# Substitutions in a minibinder against ketol-acid reductoisomerase

The target is the N-terminal Rossmann domain of ketol-acid reductoisomerase (NADP(+)) from Geobacillus sp.

Target sequence: AKVYYNGDANEKYLQSKTVAIIGYGSQGHAHAQNLRDSGVNVIVGLRKGKSWEQAEKDGFAVYSVREATKQADIVMVLLPDEKQPNVYKEEIEPELQPGNALVFAHGFNIHFNQIVPPEHVDVFLVAPKGPGHLVRRTYTEGAGVPALIAVYQDVTGEAKQTALAYAKAIGATRAGVLET

Starting binder sequence: DRRREIKRWLLRNFVRDFRFVIYIFGRNNAAAAGTANGAFIRRFNARTLQEYAQFHLEQMERVEEEFEISFEEDDEDGFRGRRLIELMRSFLR

Backbone model:
Amino acid sequence: AKVYYNGDANEKYLQSKTVAIIGYGSQGHAHAQNLRDSGVNVIVGLRKGKSWEQAEKDGFAVYSVREATKQADIVMVLLPDEKQPNVYKEEIEPELQPGNALVFAHGFNIHFNQIVPPEHVDVFLVAPKGPGHLVRRTYTEGAGVPALIAVYQDVTGEAKQTALAYAKAIGATRAGVLET
Amino acid sequence: DRRREIKRWLLRNFVRDFRFVIYIFGRNNAAAAGTANGAFIRRFNARTLQEYAQFHLEQMERVEEEFEISFEEDDEDGFRGRRLIELMRSFLR
């Protein structure tokens, strides 16, 4: 199987796009900070609470999940698997526009049809194979955490290239990215 | 039978994921051999592999509790689960 590295990804596929990170826990803070450090326009979607305050303290523009989705081209869902279906149905699905990307770090909800995405968006997985603190730490040290990508739905013709660009922006192509 | 389907899918993913991590570290260590940064990269990768093994074991334990399953039971998938856990634990010593 082919392993992708930095030279296999093209950051142009994130250029002038807004990425909404939905959730600001272990993976969420790492993705948001790495993407921002890579020059990507990042907003954070949360409910009010400690995570909201922390994301603002870290310098991110923070919105409700619904508003972040409305503003974004790419929506990365980094909530716990069990919380995702209700939040998706109530706050994400209504705001997804044709040509948006809906992105996950774990395939459970897609595989078991707990989330059935609309036909008009790209759907893909970018799944670092380590804890969020390692995703952030290795990035700051010039390395990365290896990740998997998978394209579940590609309406734009660009889904794989967008997934690789995202993976590069969080540092994963420094270590290796496998398509499954 | 729903729990069995979830267990089988999760186990398949844990096996694939950890095998991928090991493969990548082996490949990257081989690629770094003889380079100016090779020794640093190998030490960095060894430390993170221990952290990866711990992480994946913790994820398996969490889903065992969440779904009320066991990857070590004596069923058709239990041998694979025990082998994976033994492999992960071998990196923690």

All structures and binding changes described here are computed predictions, not experimental observations.

## Mutant 1: R16Q + V21Y + T48M

Q: Judge R16Q + V21Y + T48M against the starting binder: does binding drop?

A: Yes, predicted binding drops sharply, so the start remains the parent sequence. On the binder's second helix, M48 reaches beyond target L134 to T138 and V145, while binder Y52 loses L134 and V145. On the first helix, Y21 meets target P146, but Q16 gives up arginine's contact with L148. No single substitution can be blamed.

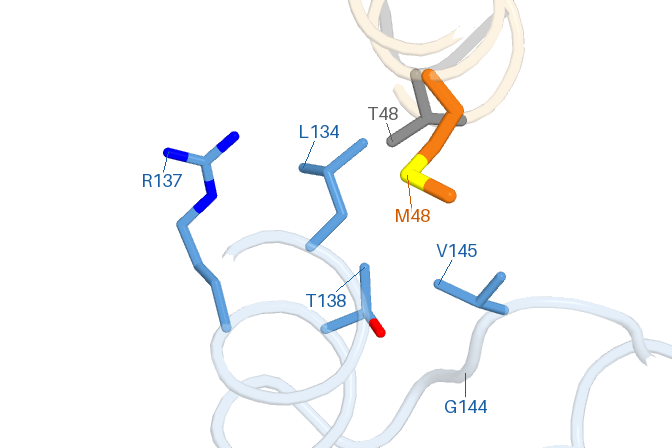
T48M beside target L134, T138 and V145, with the old side chain gray, the new one orange and target residues blue. Here and below, any dashes link polar atoms that lie close in one sampled model; some don't hold up in repeat predictions, and the text doesn't count them.

## Mutant 2: R16T + F20Q + Y52F

Q: Will the target be bound less tightly after R16T + F20Q + Y52F?

A: Yes, less tightly in the prediction, and the parent sequence stays. Binder F20 spreads over target P146, A147, L148, V177 and L178, whereas Q20 keeps only L178. A polar amide probably suits this hydrophobic patch poorly. T16 also leaves the target, and F52 retains only target K129, so the cost may be shared.

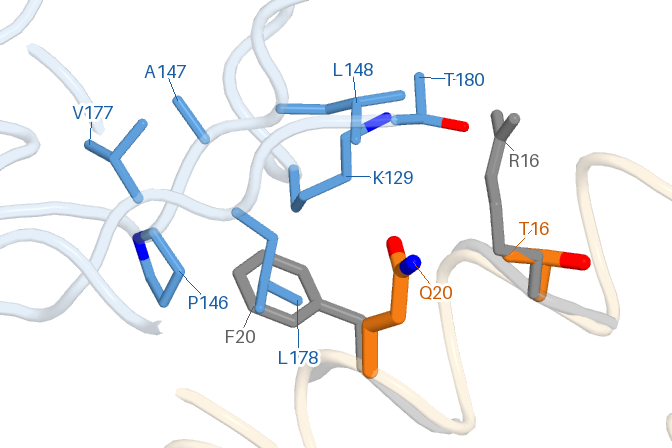
F20Q + R16T near target K129, P146, L148 and L178.

## Mutant 3: T48Y + F55Y + E66R

Q: Could you say whether the binder attaches better after T48Y + F55Y + E66R?

A: Yes, it is predicted to attach better, and all three enter the parent sequence. On the second helix, R66 replaces a like-charge pairing with target E82 by a salt bridge. Y48 keeps target L134, adds V145 and hydrogen-bonds to the K129 backbone, while Y55 still covers G130 and P131. Both charge relief and the larger residue at 48 plausibly help.

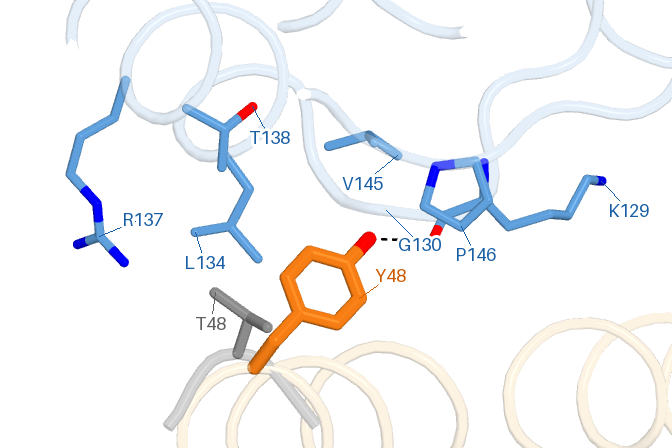
T48Y among target K129, L134 and V145.

## Mutant 4: D17V + E51D + R66L

Q: How does D17V + E51D + R66L affect the bound state?

A: The modelled complex is strongly destabilised, and the mutant is dropped. V17 forfeits the salt bridge to target K129, and L66 the one to E82. The shorter D51 still pairs with target R137 but leaves L134. Offering aliphatic side chains to charged target residues is a likely cause.

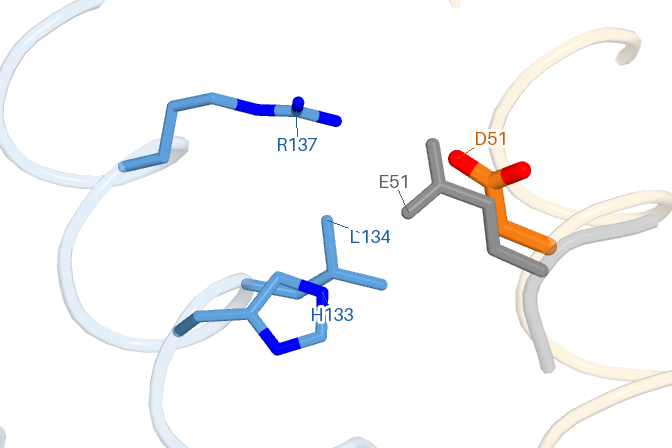
E51D beside target H133, L134 and R137.

## Mutant 5: N28R + R66D + F67Y

Q: Does N28R + R66D + F67Y improve binding?

A: No, computed binding is worse, and nothing is kept. R28 loses the first helix's hydrogen bonds to target Y5 and the A175 backbone. D66 disengages from target E82, plausibly through repulsion, although binder R62 now pairs with that glutamate. Y67 rests on target F108 as phenylalanine does.

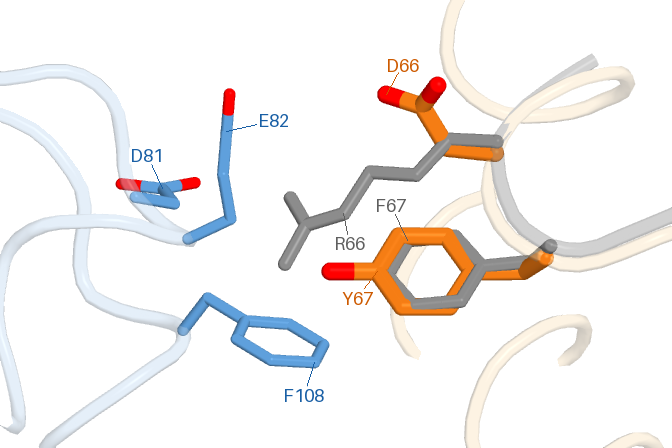
R66D + F67Y near target D81, E82 and F108.

## Mutant 6: Y52I + E68G

Q: Consider Y52I + E68G: does binding drop?

A: No, predicted binding climbs slightly, and both substitutions are carried forward. I52 trades tyrosine's contacts with target K129 and G130 for L134, a reasonable partner for an aliphatic side chain. Binder Y48 gains target T138 and a hydrogen bond to E141. Loop position 68 has no lasting target contact before or after, so contacts cannot explain any contribution it makes.

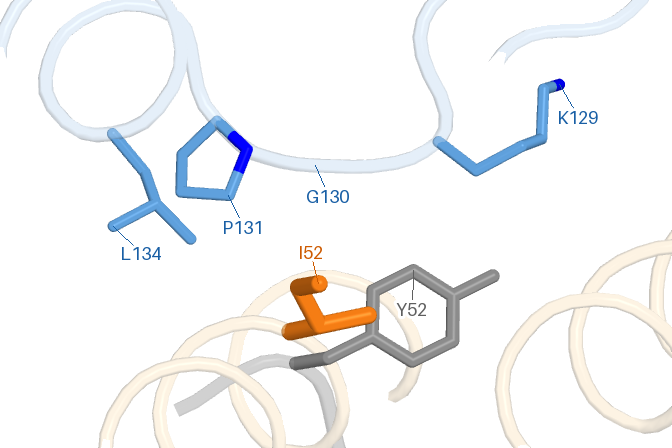
Y52I beside target K129, G130 and L134.

## Mutant 7: E51N + I52N + F67Y

Q: Will E51N + I52N + F67Y loosen the binder's hold?

A: Yes, a looser hold is expected, so the parent sequence stands. Neutral N51 loses the salt bridge to target R137 and the hydrogen bond to H133. N52 exchanges target L134 for a hydrogen bond to the K129 backbone, while Y67 keeps F108. That new bond apparently cannot repay the lost charge pairing and hydrophobic contact.

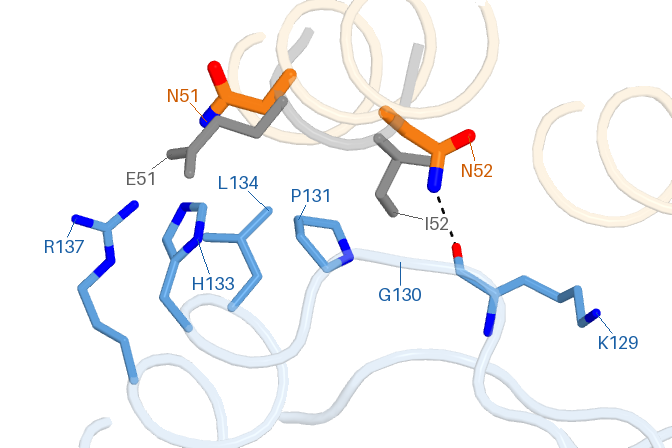
E51N + I52N near target K129, H133, L134 and R137.

## Mutant 8: V21L + Y55I + H56W

Q: Would you say the binder attaches better with V21L + Y55I + H56W?

A: No, it is predicted to attach about as before, and the mutant is set aside. L21 adds target P146, while I55 keeps P131 but loses G130. W56 lies against target K129 without histidine's hydrogen bond to its backbone. The gains and losses may cancel.

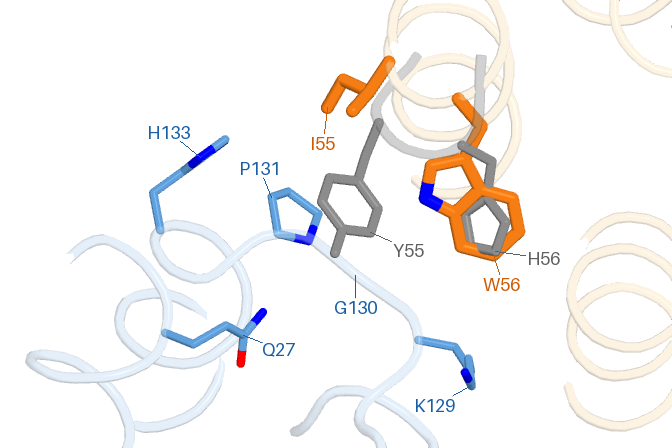
Y55I + H56W beside target K129, G130 and P131.

## Mutant 9: W9Y + G38A

Q: What does W9Y + G38A do to the bound state?

A: Its computed stability is essentially unaltered, and neither substitution is kept. On the first helix, Y9 preserves contact with target F108, H111 and F112, hydrogen-bonding to the G107 backbone instead of H111. Either aromatic side chain seems to suit this ring-rich patch. Binder position 38 makes no persistent target contact either way.

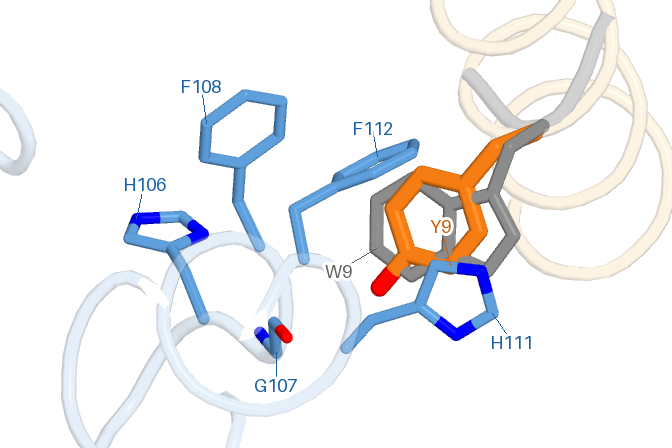
W9Y against target G107, F108, H111 and F112.

## Mutant 10: W9I + I24N + Y48N

Q: Does W9I + I24N + Y48N make binding stronger?

A: No, predicted binding is slightly worse, and the parent sequence stays. I9 only grazes target H111, N24 keeps P146 but loses V3 and G176, and N48 retains L134 while hydrogen-bonding to R137 instead of E141. The penalty is small for so much lost packing; new contacts, including binder L10 against target F112, may cushion it.

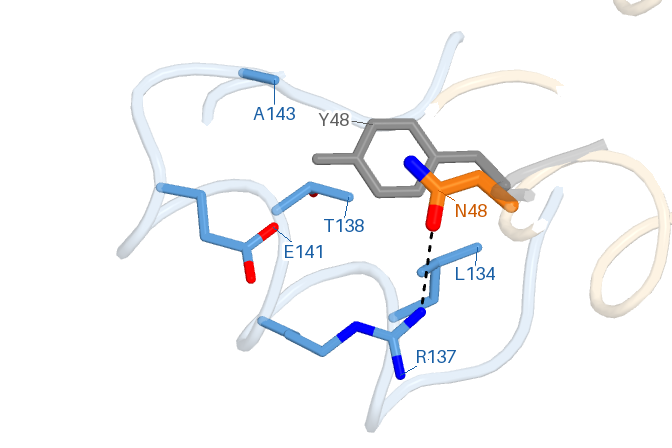
Y48N near target L134, R137 and E141.

## Mutant 11: E5A + D17Q

Q: Judge E5A + D17Q: does binding fall?

A: No, it holds steady in the prediction, and the parent sequence is unchanged. A5 largely withdraws from target F112. Q17 replaces the salt bridge to target K129 with a hydrogen bond. Set beside D17V in mutant 4, this suggests that a polar partner for the lysine may suffice without a charge.

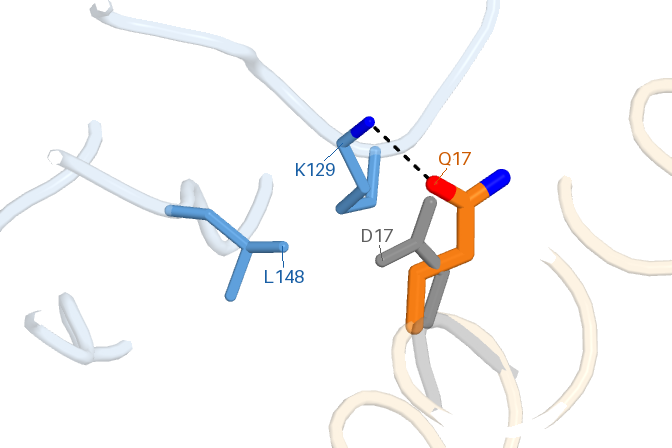
D17Q beside target K129 and L148.

## Mutant 12: R2L + I6V + Y48L

Q: Will the target be held less tightly after R2L + I6V + Y48L?

A: No, more tightly as modelled, and all three join the parent sequence. L48 keeps target L134 and T138 but gives up A143 and the hydrogen bond to E141, while binder F44 picks up A143. V6 retains target F112 but loses F108, and L2 drops arginine's glancing contacts. Leucine may fit position 48 more comfortably, but these contacts do not clearly explain the gain.

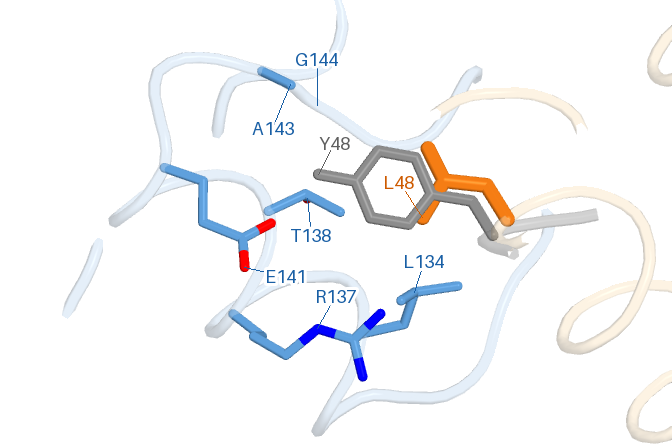
Y48L among target L134, T138, E141 and A143.

## Mutant 13: F20V + F44W + Y55F

Q: Could you say whether F20V + F44W + Y55F improves attachment?

A: No, expected attachment is about as before, and none is retained. V20 touches only target L148 and L178, but binder Y23 now engages A1, V3 and L178, perhaps compensating. W44 keeps target E141 and loses A143. F55 preserves the contacts with target G130 and P131.

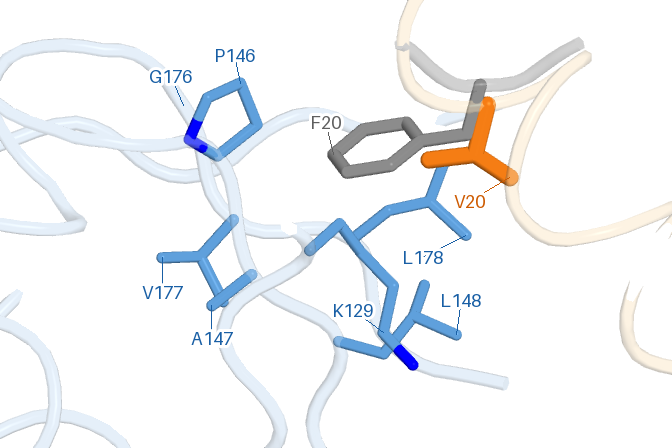
F20V facing target P146, L148 and L178.

## Mutant 14: E51D + R66Y

Q: How would you characterise the impact of E51D + R66Y on the bound state?

A: Its predicted stability is about the same, so the parent sequence stands. D51 maintains target L134 and the R137 salt bridge. Y66 lies against target E82 without pairing charges. Contact without repulsion may therefore be enough at 66, and E51D looks a less likely cause of the drop in mutant 4.

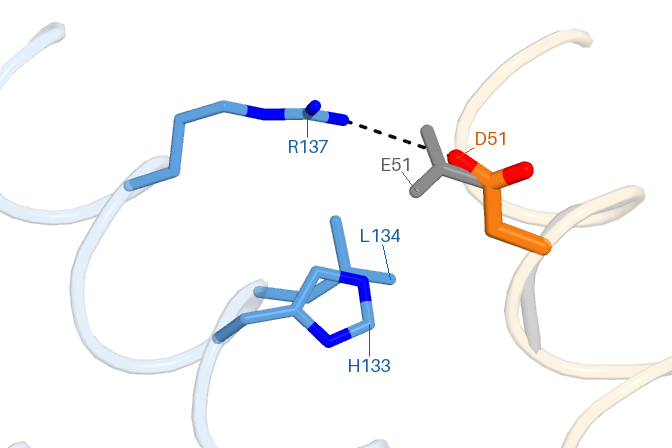
E51D next to target L134 and R137.

## Mutant 15: V6I + N28Q

Q: Does V6I + N28Q give better binding?

A: No, computed binding stays about level, and neither is adopted. I6 regains target F108, while the longer Q28 loses the hydrogen bonds to target Y5 and the A175 backbone. The effects may offset each other, or both may be small.

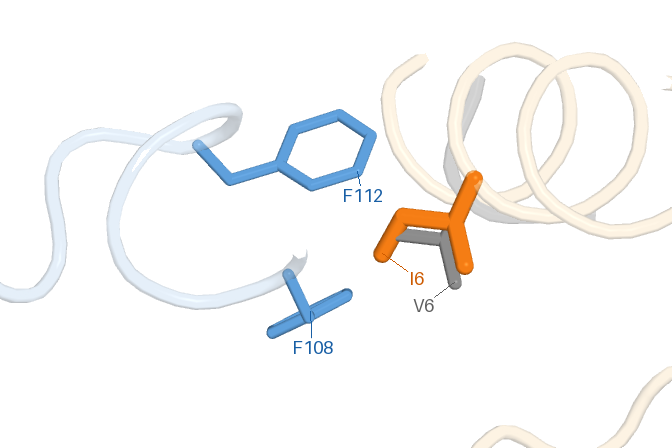
V6I beside target F108 and F112.

## Mutant 16: N28Q + F67Y

Q: Consider N28Q + F67Y: does binding drop?

A: No, predicted binding holds steady, and the parent sequence stays. Q28 again loses asparagine's hydrogen bonds, and Y67 stays on target F108. This second neutral result suggests that those bonds are dispensable, and that F67Y is probably not the main liability in mutants 5 and 7.

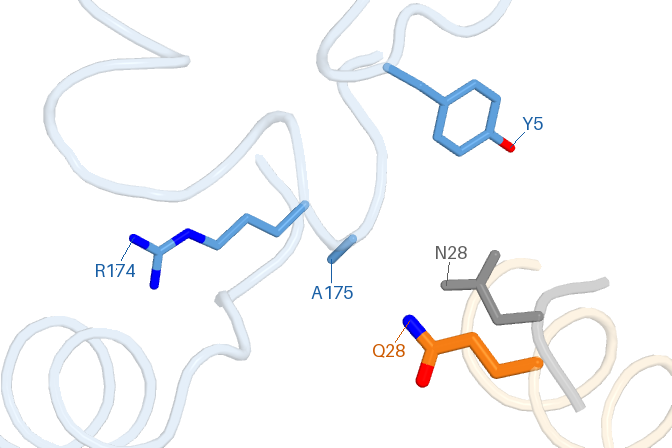
N28Q near target Y5, R174 and A175.

## Mutant 17: W9Y + Y23F + R27L

Q: Will the target be bound less tightly after W9Y + Y23F + R27L?

A: No, about equally tightly in the prediction, and none is carried forward. Y9 again keeps target F108, H111 and F112 and bonds to the G107 backbone. L27 weakens arginine's contact with target V3, which binder position 23 only brushes with either ring. Tyrosine once more appears to stand in for tryptophan.

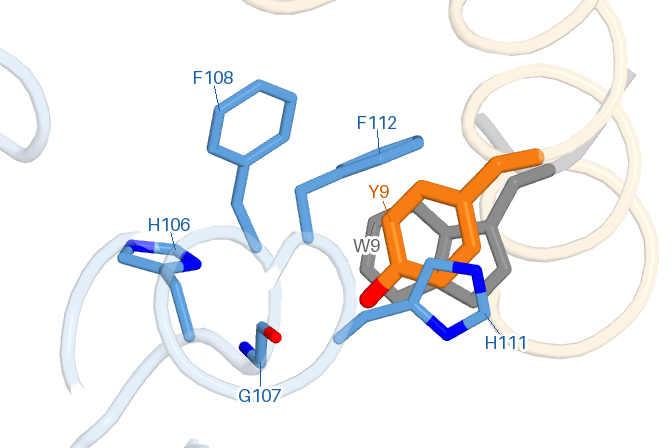
W9Y among target G107, F108, H111 and F112.

## R2L + I6V + T48L + Y52I + F55Y + E66R + E68G

The best design is mutant 12, which inherits substitutions from mutants 3 and 6. It is predicted to bind far better than the start, and its interface is modelled with confidence.

Final binder sequence: DLRREVKRWLLRNFVRDFRFVIYIFGRNNAAAAGTANGAFIRRFNARLLQEIAQYHLEQMERVEERFGISFEEDDEDGFRGRRLIELMRSFLR

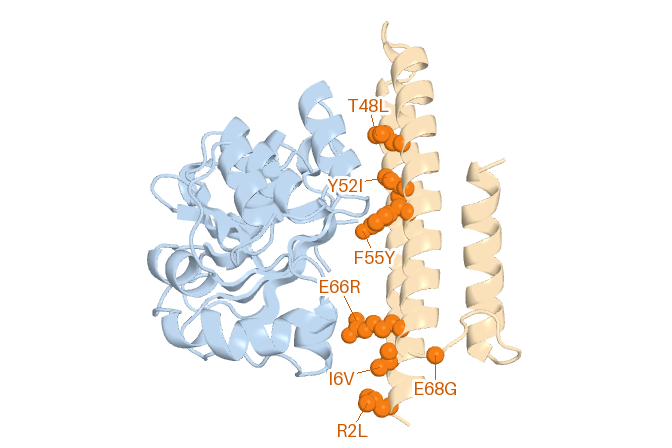
The whole final complex, with the target pale blue, the binder pale orange and side chains that differ from the start as orange spheres.

## What the target wants from a binder

Because the substitutions come in groups, preferences at single positions are inferences. On the binder's first helix, the predictions favor tryptophan or tyrosine at 9 against target F108, H111 and F112. They also favor hydrophobic residues at 20 and 24 for the surface formed by target V3, P146, L148 and L178, and aspartate or glutamine at 17 for target K129. Keeping binder R16 is prudent, since both mutants replacing it fare worse, although its contacts do not show why.

On the second helix, the predictions favor leucine at 48 and isoleucine at 52 around target L134, with an acidic residue at 51 for target R137. Arginine or tyrosine at 66 suits target E82, and an aromatic ring at 67 covers target F108. Binder position 55 accepts several nonpolar or aromatic side chains against target P131.

The predictions disfavor combinations that put polar amides at binder positions 20, 24, 48 or 52, aliphatic residues at 17 and 66, an acid at 66, or a neutral residue at 51. Extra contacts alone are no guide: matching hydrophobic patches and giving the target's charges compatible neighbors appear to matter more.